Substitutions in a nanobody against a Methanospirillum plasmid stabilization system protein

The target is a plasmid stabilization system protein from Methanospirillum, possibly a single domain of it: MYTLHYSNHAKRALKNLDHQVGKRIYQILESIKENPRAHIEEMKRPKGAEILYKYRIGEYRVIMSLYDNELVVLVIDIGPRRIIYKKYGGKG

The starting nanobody, numbered sequentially along its chain: QVQLQESGGGLVQAGGSLRLSCKASGIILSRTATTWYRQAPGKERELVALITTSGRTLTVDSVKGRFTISRDNVQNTVYLEMNNLKPEDTAVYYCNADDQPTFEDYWGQGTQVTVSS

The predicted pose of the binder on its target:
Amino acid sequence: MYTLHYSNHAKRALKNLDHQVGKRIYQILESIKENPRAHIEEMKRPKGAEILYKYRIGEYRVIMSLYDNELVVLVIDIGPRRIIYKKYGGKG
Amino acid sequence: QVQLQESGGGLVQAGGSLRLSCKASGIILSRTATTWYRQAPGKERELVALITTSGRTLTVDSVKGRFTISRDNVQNTVYLEMNNLKPEDTAVYYCNADDQPTFEDYWGQGTQVTVSS
């Protein structure tokens, strides 16, 4: 089972959401840590950029780094689809 | 009251080594996730390494193989061992302890690391 670690930015993003929405997102993310690869998709990124993954929860996207050898999922960011795409997306 | 105290920074030649310490009071680090961040002048703060409550560790690609994070539960201290230092590692290094269930987190004051060529 993977351990989820929320980055400082991701924690702030969750806290800035409506309390019930943030709680729901947190609970869903905790539920996928048993098998994160079954739920997440590799994100299309600019050439040479770090490999990141996305997970859809309604209108929100969760950005993650996945470390299989360490069994850690680092949650990088959480936000509305359009904002996340602007920050992390690229051609692809 | 929670306090995190970083120490161990300084001036070092490229290729050198330093060990940073983050000593905590008012919080038990074995019950929190502890993360080292760094911030170079004019740059955004970036994650460098983390250690989970279960003791799993992660270092980012830019320092992989050079930096090692560890925890001493008796001393309630987290360390960052930095080897083969490069000028691009120059930054203020911050310790962050956070309670992942509640997301309450705490920061130290930072310790300066300067790597000269």

Every structure here, and every gain, loss or tie in binding, is a computational estimate rather than a measurement.

1. Is R56L something we'd regret ordering, binding-wise? Probably; predicted binding gets worse. The substitution replaces a long, positively charged side chain in the nanobody's CDR2 with a shorter hydrophobic one. Neither the starting design nor the variant can be placed reliably on the target, so there are no contacts to explain the drop. The starting design remains the running best.

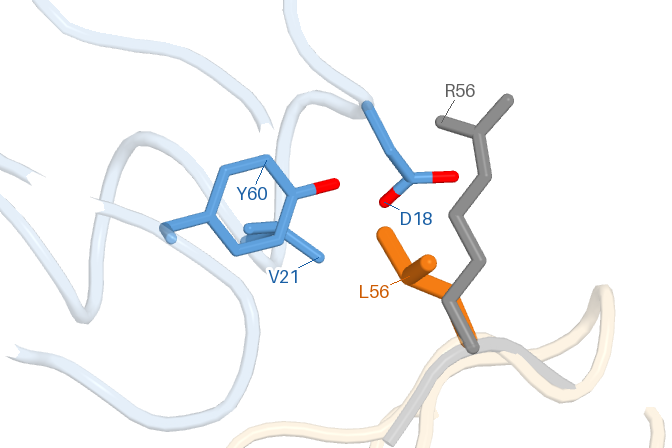
R56L with the old binder laid onto the new pose, showing the old side chain in gray, the new one in orange and target residues D18, V21 and Y60 in blue. The close-ups each come from a single predicted structure, whose polar contacts are dashed; the discussion ignores those that don't recur across predictions.

2. Would L58I be considered an affinity-maturing change? Yes, it matures predicted affinity. The complex now takes a well-defined arrangement, with I58 in CDR2 resting against the target's Y67, E70 and V72. Leucine and isoleucine are equally large and both hydrophobic, but isoleucine branches closer to the backbone, a shape that plausibly fits this largely strand-built patch better. L58I enters the running best.

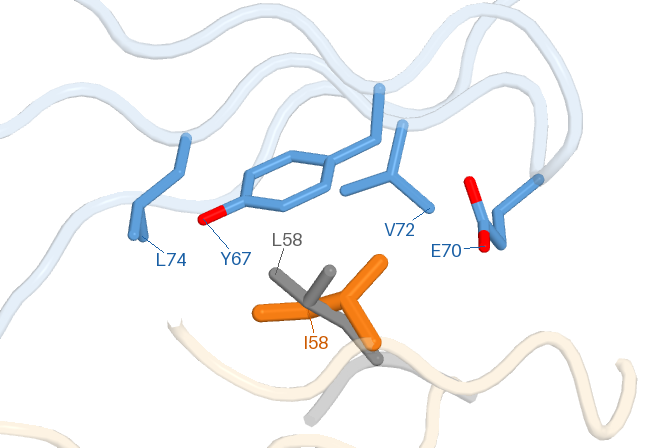
L58I beside target residues Y67, E70, V72 and L74.

3. Where does S54D+I58L belong: stronger binder, weaker binder, or no change? Weaker binder, by prediction. The CDR2 serine has no lasting contact to lose, whereas I58 lies against the target's Y67, E70 and V72, and with leucine back the placement is uncertain again. The reversal is the natural suspect, given the previous variant, though this pair does not test S54D separately.

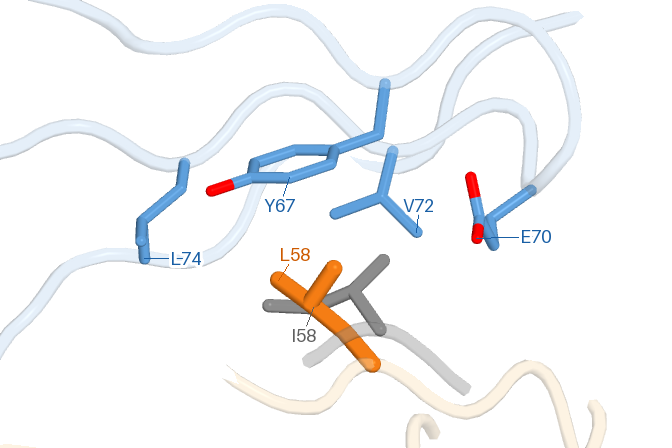
I58L beside target residues Y67, E70, V72 and L74.

4. Would we regret ordering L50I+D98V? Probably; modelled binding gets far worse. In the running best, L50 in CDR2 leans on the target's H5, and D98 in CDR3 forms a salt bridge with the target's K11. The variant has no dependable binding mode. Valine cannot pair with a lysine's charge, and isoleucine reshapes the surface offered to the histidine; either could be responsible.

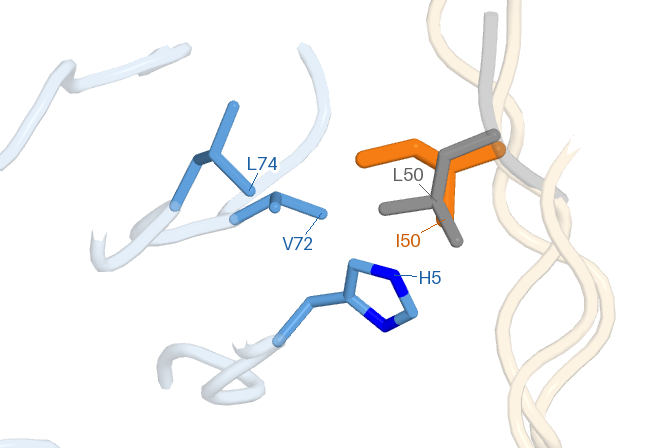
L50I beside target residues H5, V72 and L74.

5. Does T52L+S54D count as affinity maturation? Yes, predicted affinity rises greatly. Position 52 in CDR2 meets the target's T3 before and after, perhaps more snugly as the larger, nonpolar leucine, while position 54 makes no consistent contact in either form. The binder's R56 rearranges, giving up a hydrogen bond to the backbone of target M1 and packing with L71 and V72, and gaining packing and a backbone hydrogen bond at target E70. Framework residue D61 also comes to rest against the target's E50. Neither substitution can claim the gain alone, and both join the running best.

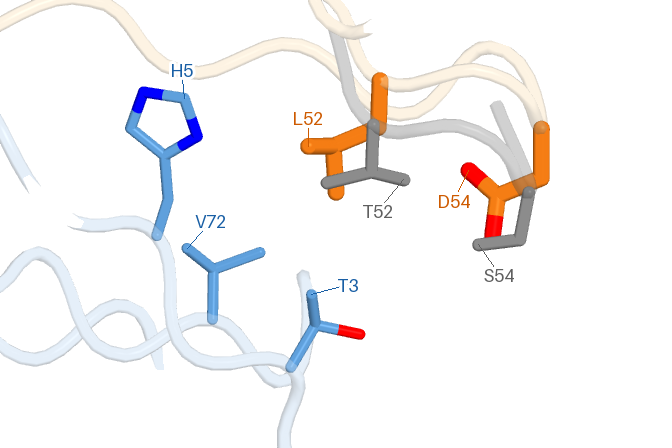
T52L+S54D near target residues T3, H5 and V72.

6. Is D98R+F103R a stronger binder, a weaker binder, or no change? A much weaker binder in the prediction. In CDR3, D98 pairs with the target's K11, and the F103 ring nestles among the target's Y6, K11, L14 and Y26. With the arginines, no convincing complex forms. They put positive charge beside a lysine while removing both its acidic partner and the ring, which is a likely reason for the collapse.

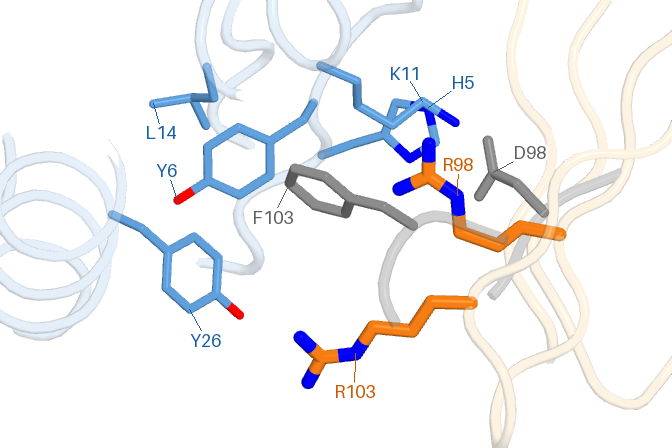
D98R+F103R laid onto the earlier design's pose, with target residues H5, Y6, K11, L14 and Y26.

7. Is R56Y+D105Q an order we'd come to regret? Probably; binding is computed to be far worse. The binder's R56 hydrogen-bonds to the target's T3 and to the backbone of E70 and L71, while D105 in CDR3 makes another salt bridge to target K11. The variant cannot be docked with any certainty. Tyrosine lacks arginine's spread of hydrogen-bond donors and glutamine lacks aspartate's charge, so the damage could come from either loop.

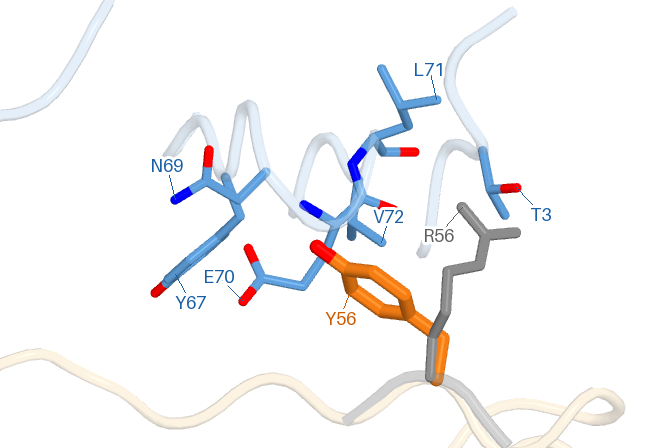
R56Y laid onto the earlier design's pose, with target residues T3, Y67, N69, E70, L71 and V72.

8. Would we call L50N+D98L affinity-maturing? No, it severely erodes predicted affinity. The binder's L50 contact with target H5 and its D98 salt bridge to target K11 are again disturbed together, and again the placement becomes unreliable. Asparagine makes position 50 polar, and leucine leaves position 98 uncharged. The result echoes L50I+D98V without telling us which position matters more.

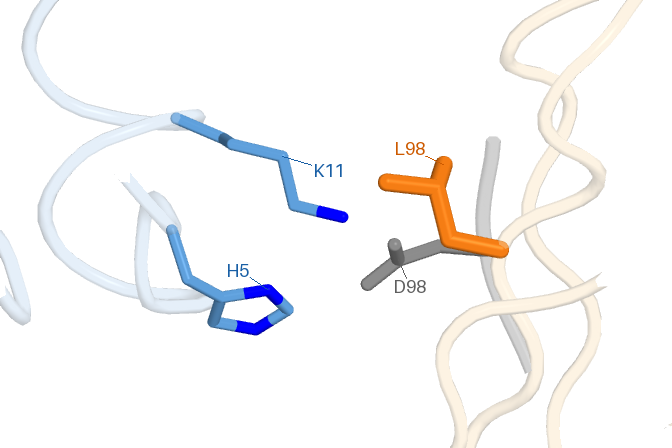
D98L laid onto the earlier design's pose, with target residues H5 and K11.

9. Which bin takes T53S: stronger, weaker, or no change? No change to speak of in predicted binding. This CDR2 position has no regular contact with the target as threonine or serine, so removing a methyl group presumably costs little. The binder's R56 stops packing against target E70, with no evident penalty. The running best keeps T53.

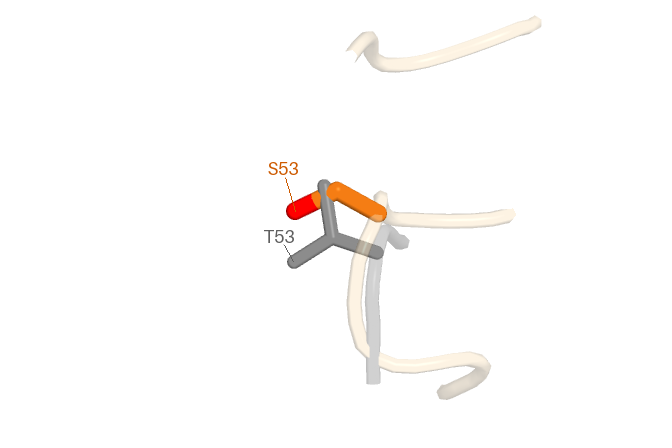
T53S, with no target residue close enough to be drawn.

10. Would ordering R56L+I58T be cause for regret? Probably; expected binding falls a long way, and the complex is no longer well defined. Leucine's side chain cannot make the hydrogen bonds that the binder's R56 gives to the target's T3, E70 and L71. Threonine keeps the branching of I58 but is smaller and brings a hydroxyl to the target's Y67 and V72. Both plausibly loosen the hold of CDR2, in unknown proportions.

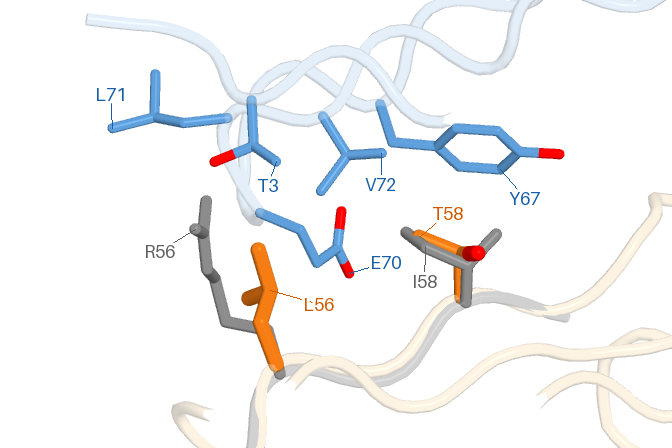
R56L+I58T laid onto the earlier design's pose, with target residues T3, Y67, E70, L71 and V72.

11. Does I58D+F103Y mature affinity? No, modelled affinity erodes sharply, and no trustworthy placement remains. Aspartate at binder position 58 would bring negative charge to the target's Y67, V72 and already acidic E70. Tyrosine at 103 keeps the ring but adds a hydroxyl among the target's Y6, K11, L14 and Y26. The aspartate looks the harsher substitution, but we cannot conclude that the tyrosine is harmless.

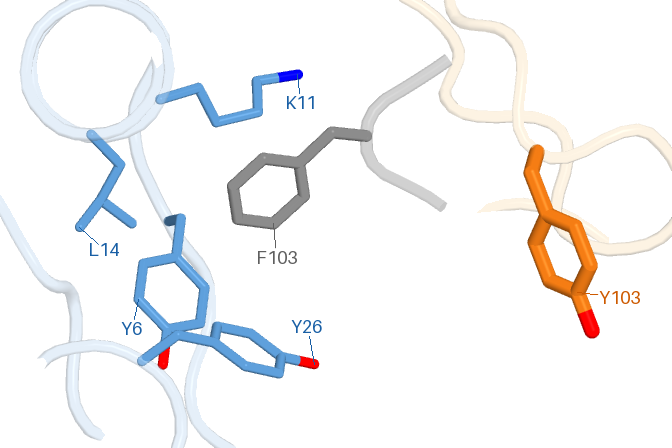
F103Y laid onto the earlier design's pose, with target residues Y6, K11, L14 and Y26.

12. How should we sort F103D: stronger binder, weaker binder, or no change? Weaker binder, as computed. The phenylalanine's contacts with the target's Y6, K11, L14 and Y26 give way to packing and a salt bridge between the aspartate and target K15. The binder's D98 draws closer against K11, but D105 loses its salt bridge to that lysine. A new charge pair apparently does not repay the loss of a ring seated between strand and helices.

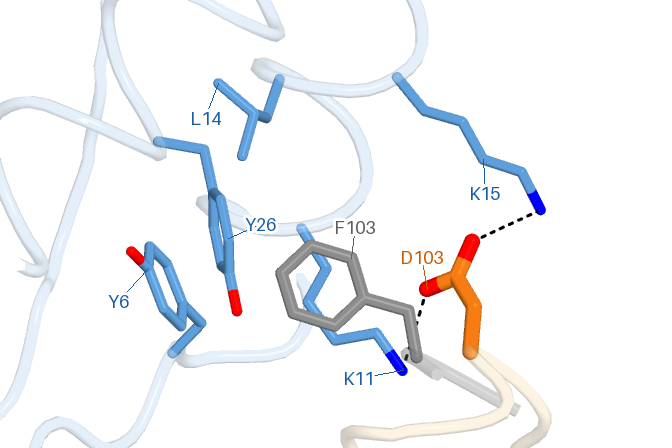
F103D beside target residues Y6, K11, L14, K15 and Y26.

13. Is T32V+D99Y something we'd regret ordering? No, it improves predicted binding. Neither position 32 in CDR1 nor position 99 in CDR3 keeps up a contact with the target, before or after, and the only shift is that the binder's R56 no longer packs against target E70. The contacts do not explain the gain. These less polar side chains might influence the shape of the loops, but that is conjecture. Both substitutions pass into the running best.

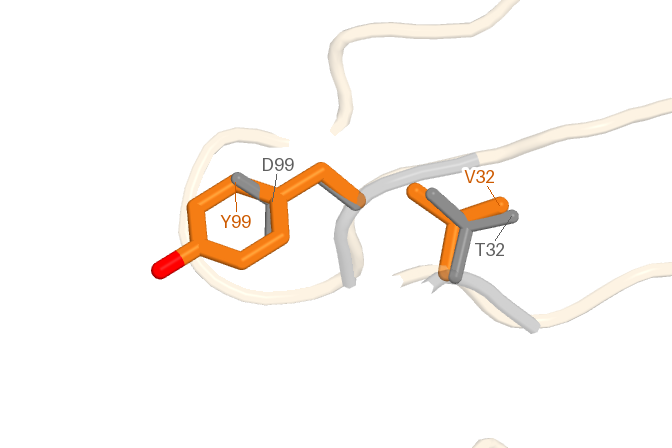
T32V+D99Y, with no target residue close enough to be drawn.

14. Would F103V be considered affinity-maturing? No, it erodes expected affinity. In the running best, the binder's F103 reaches the target's Y6, K11, L14, K15 and Y26, whereas valine reaches only K15. The binder's P101 now meets target Y6, and D61 is no longer charge to charge with target E50, but these do not compensate. Taken with F103D, this suggests that hydrophobicity is not enough and that the site needs the size and reach of the ring.

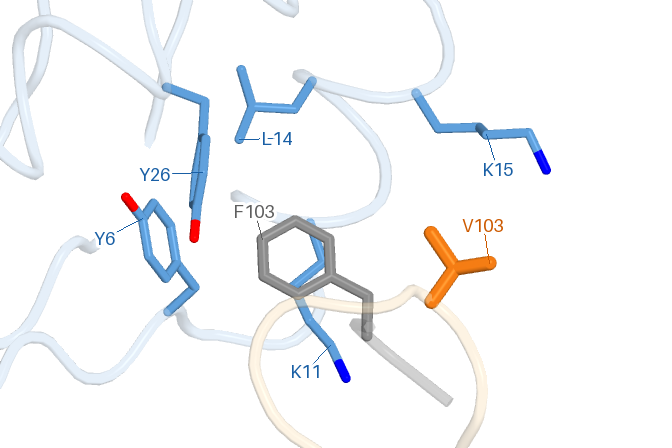
F103V beside target residues Y6, K11, L14, K15 and Y26.

15. Stronger, weaker or unchanged: where does T35N+R56E go? Much weaker, according to the prediction. In CDR1, T35 only grazes the target's H5, and asparagine makes a hydrogen bond to it. Glutamate at 56 lies against target E70 but loses arginine's hydrogen bonds to T3 and to the backbone of E70 and L71, and framework residue E44 loses its salt bridge to target K87. A carboxylate cannot donate to backbone carbonyls, so R56E is the likelier culprit, although T35N is not tested alone.

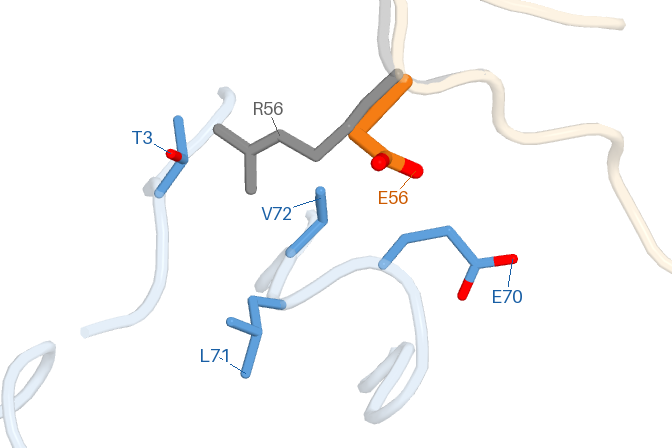
R56E beside target residues T3, E70, L71 and V72.

16. Would we be sorry to have ordered I58V+T59H? Not really; predicted binding is about the same. Valine at binder position 58 keeps the contacts with the target's Y67 and V72 and lets go of E70. Its CDR2 neighbor at 59 just brushes Y67 as either threonine or histidine. This fits the idea that position 58 needs a hydrophobic side chain branched near the backbone, with some leeway in length. The running best retains I58 and T59.

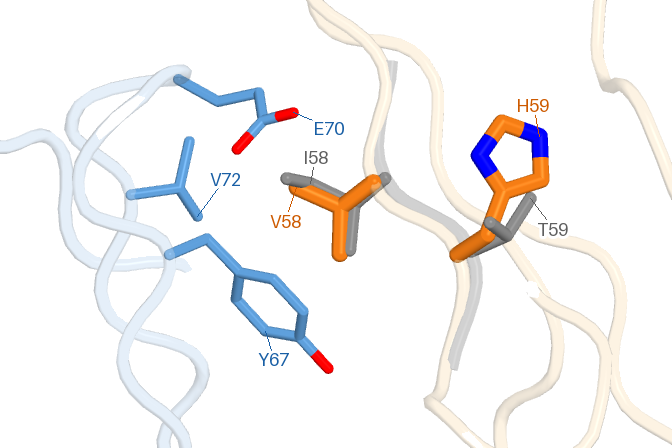
I58V+T59H beside target residues Y67, E70 and V72.

17. Is L50R an affinity-maturing substitution? No, it erodes computed affinity drastically. The binder's leucine sits against the target's H5, and with arginine the nanobody finds no secure position. Here the substitution stands alone, so position 50 is sensitive in its own right. A long, charged side chain probably cannot be accommodated against this strand, and the earlier pairs containing isoleucine or asparagine give no sign that other shapes fit.

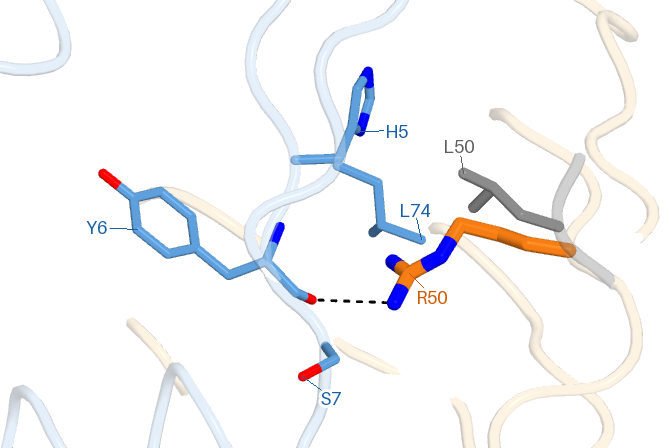
L50R beside target residues H5, Y6, S7 and L74.

18. Into which bin does D98R+F103R fall, now that the running best carries V32 and Y99? Far weaker binder, by prediction, just as before. The variant gives up D98's salt bridge to target K11 and F103's seat among target Y6, K11, L14, K15 and Y26, and has no credible binding mode. The improved background does not rescue it, consistent with arginines being unwelcome beside the target's lysines.

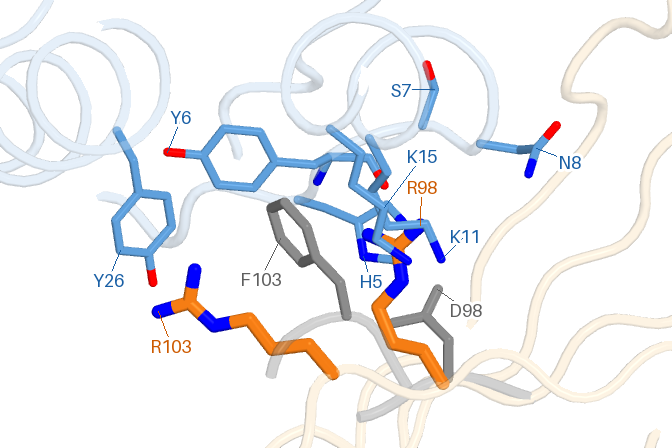
D98R+F103R laid onto the earlier design's pose, with target residues H5, Y6, S7, N8, K11, K15 and Y26.

19. Is Q100W+P101Y something we'd regret ordering? Probably; modelled binding gets far worse. In CDR3, Q100 lies along the target's H5 and Y6 and hydrogen-bonds to the Y6 backbone, whereas tryptophan makes no sustained contact. Position 101 only skims target Y26, as proline or as tyrosine. The lost glutamine contacts offer an explanation, but removing the proline may also alter the loop, and the pair does not separate the two.

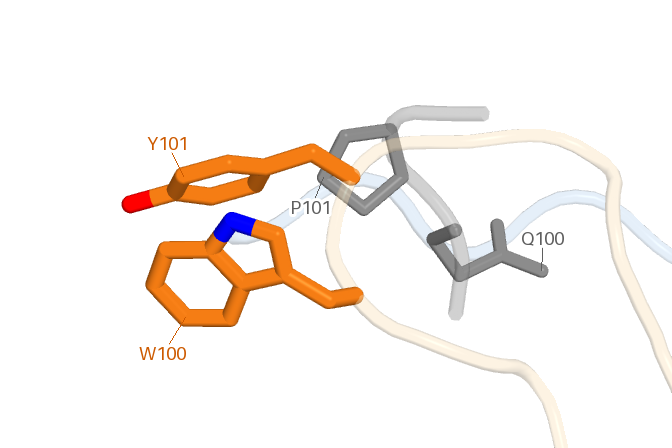
Q100W+P101Y with the old binder laid onto the new pose and no target residue close enough to be drawn.

The best design overall carries T32V+T52L+S54D+L58I+D99Y. It is predicted to bind far better than the starting nanobody, and its modelled interface is well defined.

Its sequence is: QVQLQESGGGLVQAGGSLRLSCKASGIILSRVATTWYRQAPGKERELVALILTDGRTITVDSVKGRFTISRDNVQNTVYLEMNNLKPEDTAVYYCNADYQPTFEDYWGQGTQVTVSS

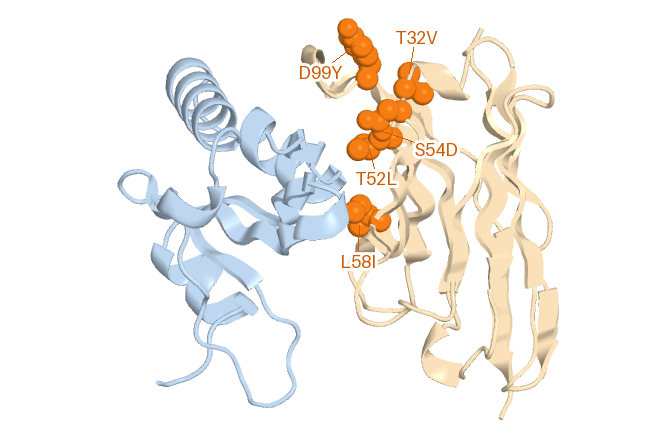
The whole final complex, with the target in pale blue, the binder in pale orange and the side chains that differ from the start as orange spheres.

What, then, does this target want from a binder? Along its strands, the predictions favor closely fitted hydrophobic side chains from CDR2: leucine at 50 against target H5, leucine at 52 against T3, and isoleucine at 58 against Y67, E70 and V72, where valine also appears tolerable. They favor arginine at 56, hydrogen-bonding to the target's T3 and the backbone of E70 and L71. From CDR3, they favor phenylalanine at 103 among the target's Y6, K11, L14, K15 and Y26, aspartates at 98 and 105 paired with K11, and glutamine at 100 reaching the Y6 backbone, though positions 98, 100 and 105 are only ever changed alongside others.

The framework completes the modelled interface, with Y37 and W107 at target N8, L47 at L74, E44 at K87 and D61 at E50, all untested by substitution. The binder's V32, D54 and Y99 arrive in favorable pairs but have no steady contacts to account for their value.

The predictions argue against arginine at binder position 50, leucine at 58 and a small side chain at 103, even one that gains a salt bridge. On the less direct evidence of paired substitutions, they also argue against polar residues at 58, removing the hydrogen-bond donors at 56, bulky aromatics at 100 and 101, and neutralizing or reversing the negative charge that faces the target's K11.